A lone tryptophan sits in a loop of this site on a 2OG-Fe(II) oxygenase, among charged strand residues and loops rich in glycine and threonine. The binder is an antibody Fv. Every complex described here is modelled, and every outcome is a prediction drawn from those models, not a measurement.

Target sequence: MFNWEPGRQGTGYEKLKIWNRWRYFSQFKWDIYLLRYPTGSGIPKHRDPVPKHRHYRLNIYLRNAKAGGVPEHDGAIISNRFFTLFRPDIHEHSVSTVTVGTRYVLSIGLSKLVVE

Starting design: VH: DVQLQESGPSLVKPSQTLSLTCSVTGDGIKYFGLSWIRKFPGNRLEYMGYVAFNGETRYNPSLKSRISITRDTSKNQYYLDLNSVTTEDTATYYCANINLTYWGQGTLVTVSA VL: DIVLTQSPATLSVTPGNSVSLSCRASQSVRDDLHWYQQKSHESPRLLIKYASERMSGIPSRFRGRGRGTRFRLSINSVETEDFGMYFCQQSDDFPYTFGGGTKLEIK

A model of the two together, with the target as the first chain:
């Protein structure tokens, strides 16, 4: 059963939750999403702060759009044509409009509780 | 949910510009993208073009020199202009979101002398 | 432009029987192929997205399959409410294109 949900920004991209283990590790929040970007969709430049947590994300590029749908990151830990590991909580990031085809990304997130 | 409704004239003379409005209401429409589609007599559907969430437009090459899609985000209204129409532009015109999941009711536009 | 060829043009069926509608693309559209139903005087209704993903509220008797250039929409145990036009549509390349449709009618 696959329940695709609209992305947070409402731009037409969709997400499918594969995994979430938040309840088992109160200091850690894990998620795995499959992201789908149809033609005409994208994500405006933004950040994803998580209160009291440090947030990391690994985006694995499963299928690129034929045109558009280019990810941009203000910073990255590791980035190449196959994946990007970055801090979405502190670095702005975006996906340009997909102009041809559909983009798929496997997105793995980790948020660690940070005591200050 | 999202609701879409087309409005505009039902009769347009040849050589004039066909102008239609799509009004969009509902939840989660801040970054809304909109498409125009038309259905000819004989059940042929043609995708006309879109305006994406960021204002970028793309048009079917068959209509490129005649079509314009614009928007007024403050009113949640989207506009189709099709210039220099002929009787071959007679069709039912629909607006829909970019994913073609929400459709308007459609409006029949007849191009006749 | 990618041409989508639907067959048959008309399908006559007695309610309770099953049918299969065909859509063939002139080139691979991967799984970016979607199915719509349109009843008289209504707007198109998206039934199946991405070849096989049934939209919320669509009965399980509707099933899509296919990848590449060959796609099918199956309707098991057709009900009277299912009669109307069926269109396939591709979003793999711009401009998006629709098939010519299959009319499902009562036998």

Binder residues carry H: or L: for the heavy or light chain, and target residues have no prefix. Numbering runs sequentially along each chain.

Round 1. Can leucine, in L:E53->L, stand in for a CDR-L2 glutamate that hydrogen-bonds to W4 and forms a salt bridge with R36?

Result: The replacement is predicted to weaken binding greatly, and the model finds no reliable placement for the binder. Leucine offers neither a charge nor a hydrogen-bonding side chain, which probably explains the loss.

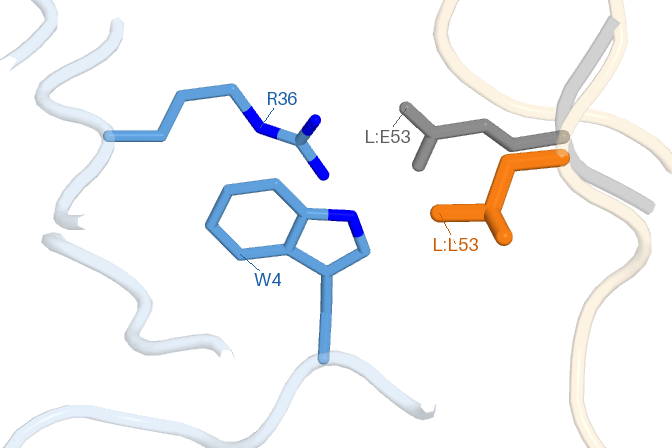
L:E53->L near W4 and R36, with the old side chain gray, the new one orange and target residues blue. The close-ups each come from a single predicted structure, whose polar contacts are dashed; only those that persist from model to model count as bonds in the text.

Round 2. The framework residue L:K49 forms a salt bridge with E14 but lies near the like charge of R36. What does reversing its charge with L:K49->E do?

Result: The design badly underperforms the start in silico, again without a trustworthy pose. Repulsion from E14 likely outweighs any attraction to R36.

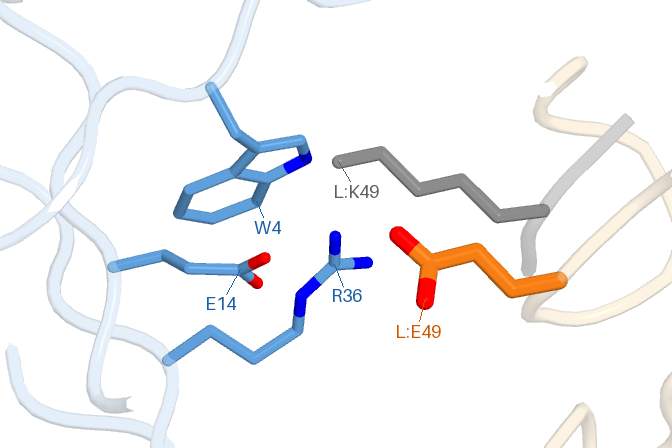
L:K49->E with W4, E14 and R36.

Round 3. In CDR-H1, H:Y31 rests against Q9, T11 and P44. How does H:Y31->M fare?

Result: Predicted binding is about unchanged, and the start remains the best design so far. Methionine keeps only T11, suggesting that the ring's other contacts add little here.

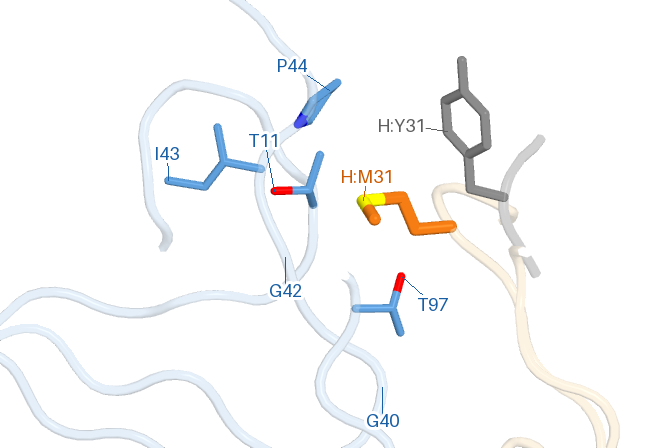
H:Y31->M near T11, P44 and neighbouring residues, with the old binder laid onto the new pose.

Round 4. H:T101 in CDR-H3 makes no lasting contact with the target. What follows from H:T101->Y?

Result: The replacement is predicted to boost binding greatly and is carried forward. Tyrosine lies against E14 and hydrogen-bonds to it, apparently spanning a gap that threonine cannot. Elsewhere, H:Y50 meets T39, H:F53 meets T97 and L:D92 gains a salt bridge with R63, so the whole Fv may be better seated.

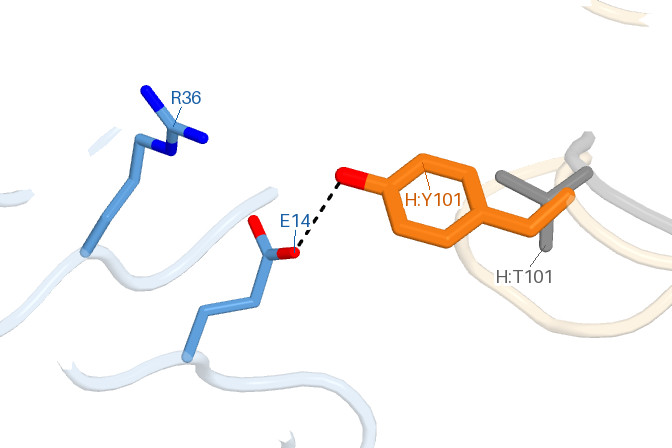
H:T101->Y with E14 and R36.

Round 5. L:F94 in CDR-L3 only grazes T39, T99 and V100. Does the larger ring of L:F94->W matter?

Result: By the model, binding is about as likely as for the best design so far, so phenylalanine stays. Tryptophan leans on V100, and H:Y50 and H:R58 gain hydrogen bonds to T99. The heavy chain also loses packing at Q9, T11 and G40, which may cancel those gains.

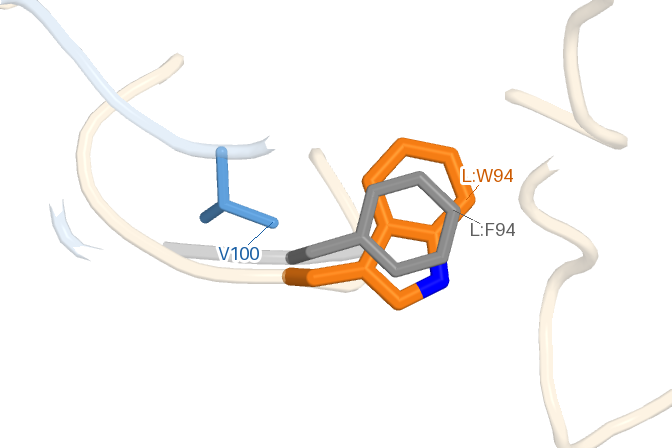
L:F94->W beside V100, with the old binder laid onto the new pose.

Round 6. H:I98 in CDR-H3 sits against G40, and L:Y96 in CDR-L3 against T39. What happens when H:I98->V/L:Y96->L shrinks both?

Result: The pair outperforms the best design so far in silico, and both replacements are kept. Valine still covers G40, leucine just brushes T39, and packing appears between H:Y50 and T97 and between H:R58 and T99. Less bulk may let the neighbouring loops settle closer, though neither replacement can be credited alone.

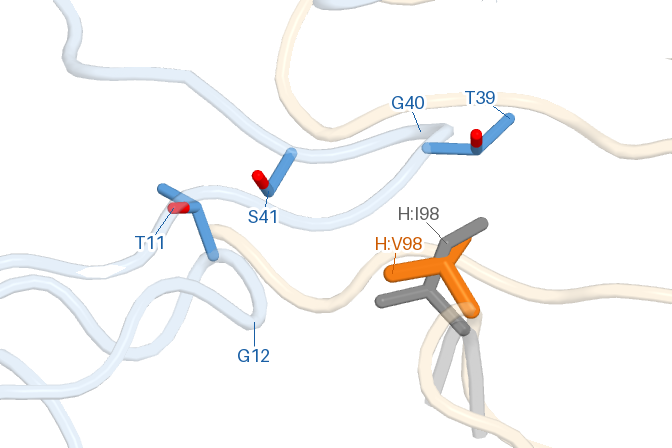
H:I98->V with T11, G12, T39, G40 and S41.

Round 7. The new L:L96 hardly reaches T39. What does L:L96->W bring?

Result: It is predicted to diminish binding, and leucine stays. Tryptophan rests on T39, but H:Y50 loses T97. That contact is also missing with tyrosine at L:96, so a large ring here may hold the heavy chain slightly away.

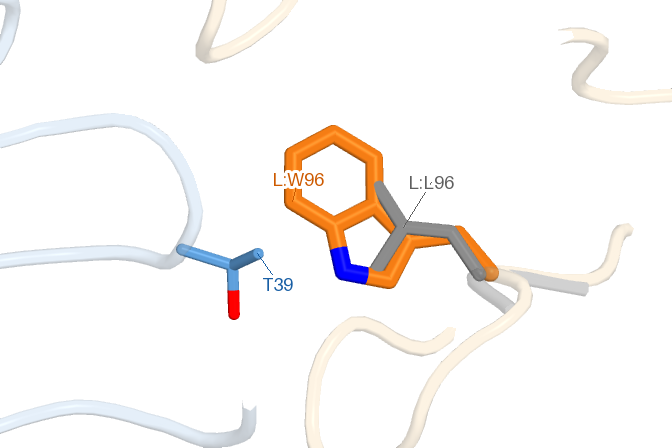
L:L96->W beside T39.

Round 8. H:F53 in CDR-H2 nestles among T11, S41, G42, I43, P44 and T97, while L:D93 in CDR-L3 skims K66 and V100. How does H:F53->K/L:D93->E compare?

Result: This design is far less likely to bind, by the model. Glutamate gains a salt bridge with K66, but lysine finds no stable partner, H:Y31 loses Q9 and P44, and H:Y50 loses G40. A flat ring suits such a backbone-rich surface, so its removal is the likelier cause, although it is not tested alone.

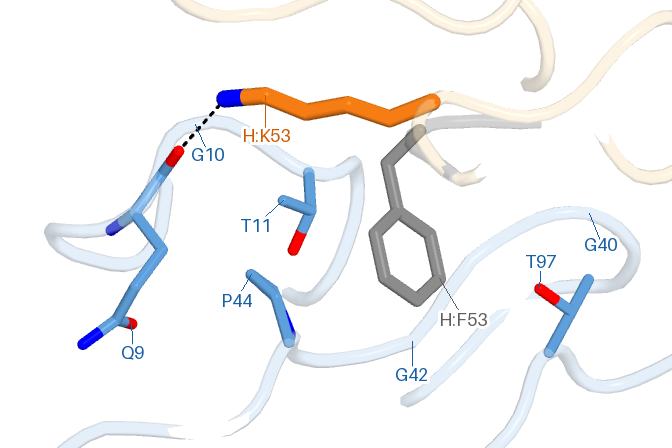
H:F53->K amid T11, G42, P44, T97 and nearby residues.

Round 9. L:Y50 in CDR-L2 lies against R36, and L:F94 remains at the fringe of T39, T99 and V100. What comes of L:Y50->N/L:F94->Y?

Result: The pair is predicted to weaken binding sharply. Asparagine only grazes R36 and Y104, and the new tyrosine does the same at T99 and V100. H:A52 gains T97 as H:F53 loses it, and L:D92 gives up its R63 salt bridge and its backbone hydrogen bond to K66. The flat end of R36 may prefer an aromatic neighbour, but either replacement could contribute.

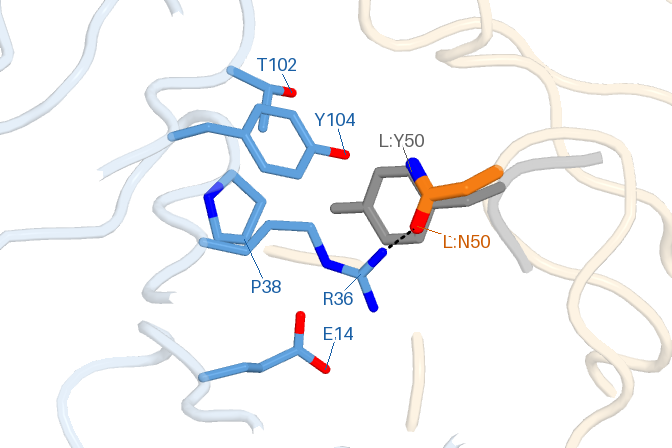
L:Y50->N with E14, R36, P38, T102 and Y104.

Round 10. H:R58 in CDR-H2 presses against T99 and hydrogen-bonds to its backbone. What is the effect of H:R58->F?

Result: The design performs about equally in silico, and arginine stays. Phenylalanine keeps the T99 packing, while H:A52 meets T97 and L:F94 meets V100. The hydrogen bond seems dispensable, or else the added packing offsets its loss.

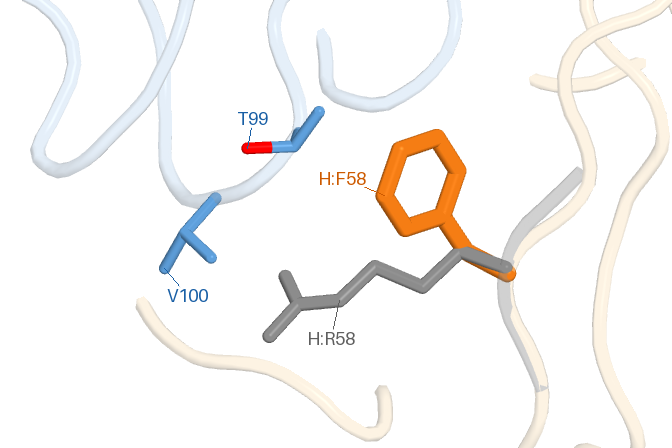
H:R58->F with T99 and V100.

Round 11. H:G28 in CDR-H1 makes faint contact with G10, and H:R58 holds T99. Where does H:G28->S/H:R58->K lead?

Result: Predicted binding hardly moves, and neither replacement is kept. Serine stays at the margin of G10, lysine lies on T99 without the hydrogen bond, and H:E56 adds packing against T97. Lysine's long carbon chain plausibly substitutes for arginine's.

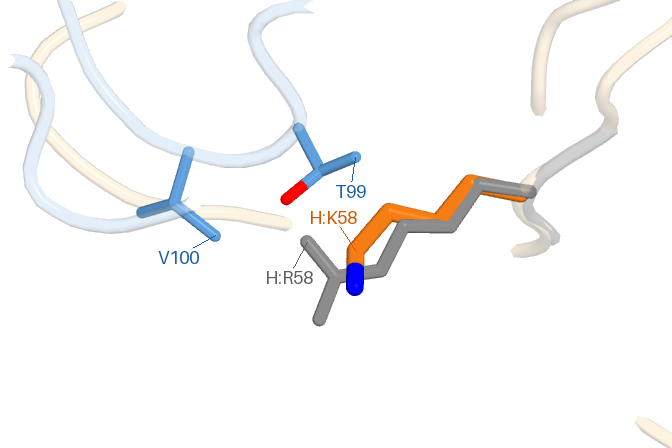
H:R58->K, from the paired replacement, with T99 and V100.

Round 12. What does H:R58->K do alone, replacing the same arginine at T99?

Result: It too roughly matches the best design so far in silico and is not adopted. As with phenylalanine, T99 packing persists, H:A52 reaches T97 and L:F94 reaches V100. Covering T99 appears to matter more than charge.

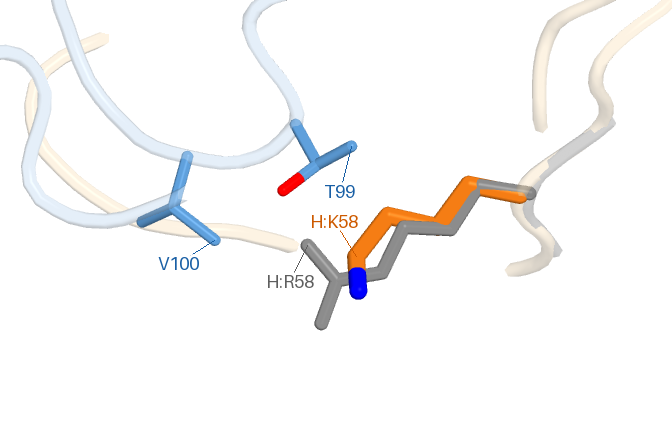
H:R58->K alone, with T99 and V100.

Round 13. H:A52 in CDR-H2 lightly touches G40 and T97. What if it changes along with the arginine on T99, in H:A52->L/H:R58->M?

Result: The design underperforms in silico by a wide margin. Leucine makes only glancing contacts, and methionine packs against V100 instead of T99. Despite some gains, including a hydrogen bond from H:Y50 to the T99 backbone, H:Y31 loses Q9 and P44, and H:Y50 loses G40. Leucine's bulk, methionine's shift or both may displace the heavy chain.

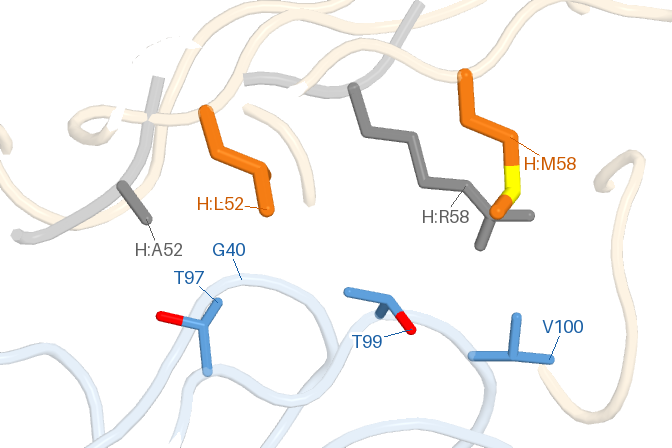
H:A52->L/H:R58->M with G40, T97, T99 and V100.

Round 14. With H:R58 on T99 and L:Y50 on R36, how does H:R58->G/L:Y50->F turn out?

Result: The pair is predicted to diminish binding greatly. Glycine makes no steady contact, phenylalanine lies against R36 and T102, and H:Y50 loses G40 while H:A52 gains T97. Uncovering T99 is a cause consistent with the other H:58 variants, but the missing tyrosine hydroxyl could also count.

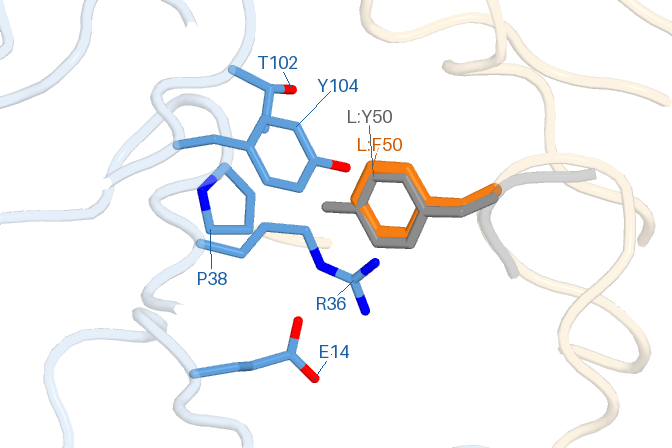
L:Y50->F with E14, R36, P38, T102 and Y104.

Round 15. What does H:G28->S do by itself, where glycine just brushes G10?

Result: The design is less likely to bind, by the model, and glycine stays. Serine touches G10 just as faintly, so the contacts explain neither this decline nor its absence alongside H:R58->K.

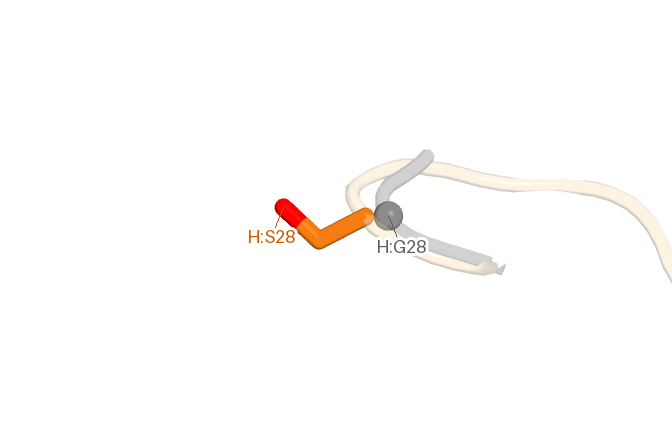
H:G28->S, with no target residue close enough to be drawn.

The best design overall comes from round 6. It carries H:I98->V/H:T101->Y/L:Y96->L and far outperforms the start in silico, with a confidently modelled interface.

Final design: VH: DVQLQESGPSLVKPSQTLSLTCSVTGDGIKYFGLSWIRKFPGNRLEYMGYVAFNGETRYNPSLKSRISITRDTSKNQYYLDLNSVTTEDTATYYCANVNLYYWGQGTLVTVSA VL: DIVLTQSPATLSVTPGNSVSLSCRASQSVRDDLHWYQQKSHESPRLLIKYASERMSGIPSRFRGRGRGTRFRLSINSVETEDFGMYFCQQSDDFPLTFGGGTKLEIK

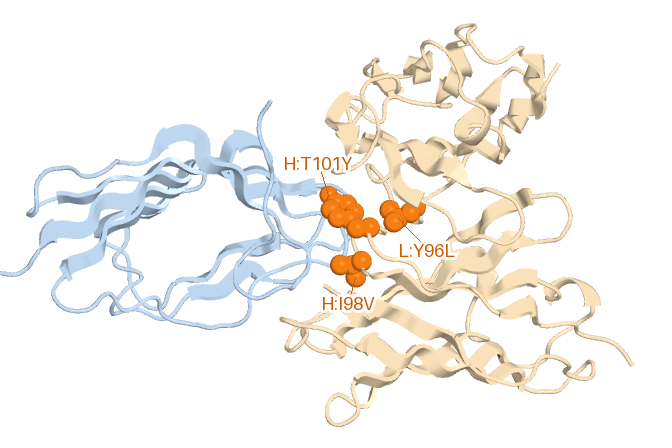
The final complex, with the target pale blue, the binder pale orange and the side chains that differ from the start as orange spheres.

For this target, the predictions favor matched polar partners along the strands: glutamate at L:53 for R36 and the nearby loop residue W4, and lysine at L:49 with tyrosine at H:101 for E14. The acidic L:D31, L:D32 and L:D92 surround R63 in the model, while H:N54 and H:E56 hydrogen-bond to T97, though none of these is varied.

Paired replacements suggest keeping aromatic rings at H:53, over the S41 to P44 loop, and at L:50, against R36. They also favor modest aliphatic side chains at H:98 and L:96, near T39 and G40. At H:58, arginine, lysine and phenylalanine all cover T99 and fare alike.

The predictions discourage leucine at L:53, charge reversal at L:49, tryptophan at L:96 and serine alone at H:28. They also disfavor combinations that take H:58 off T99 or buy a new contact at the cost of established packing.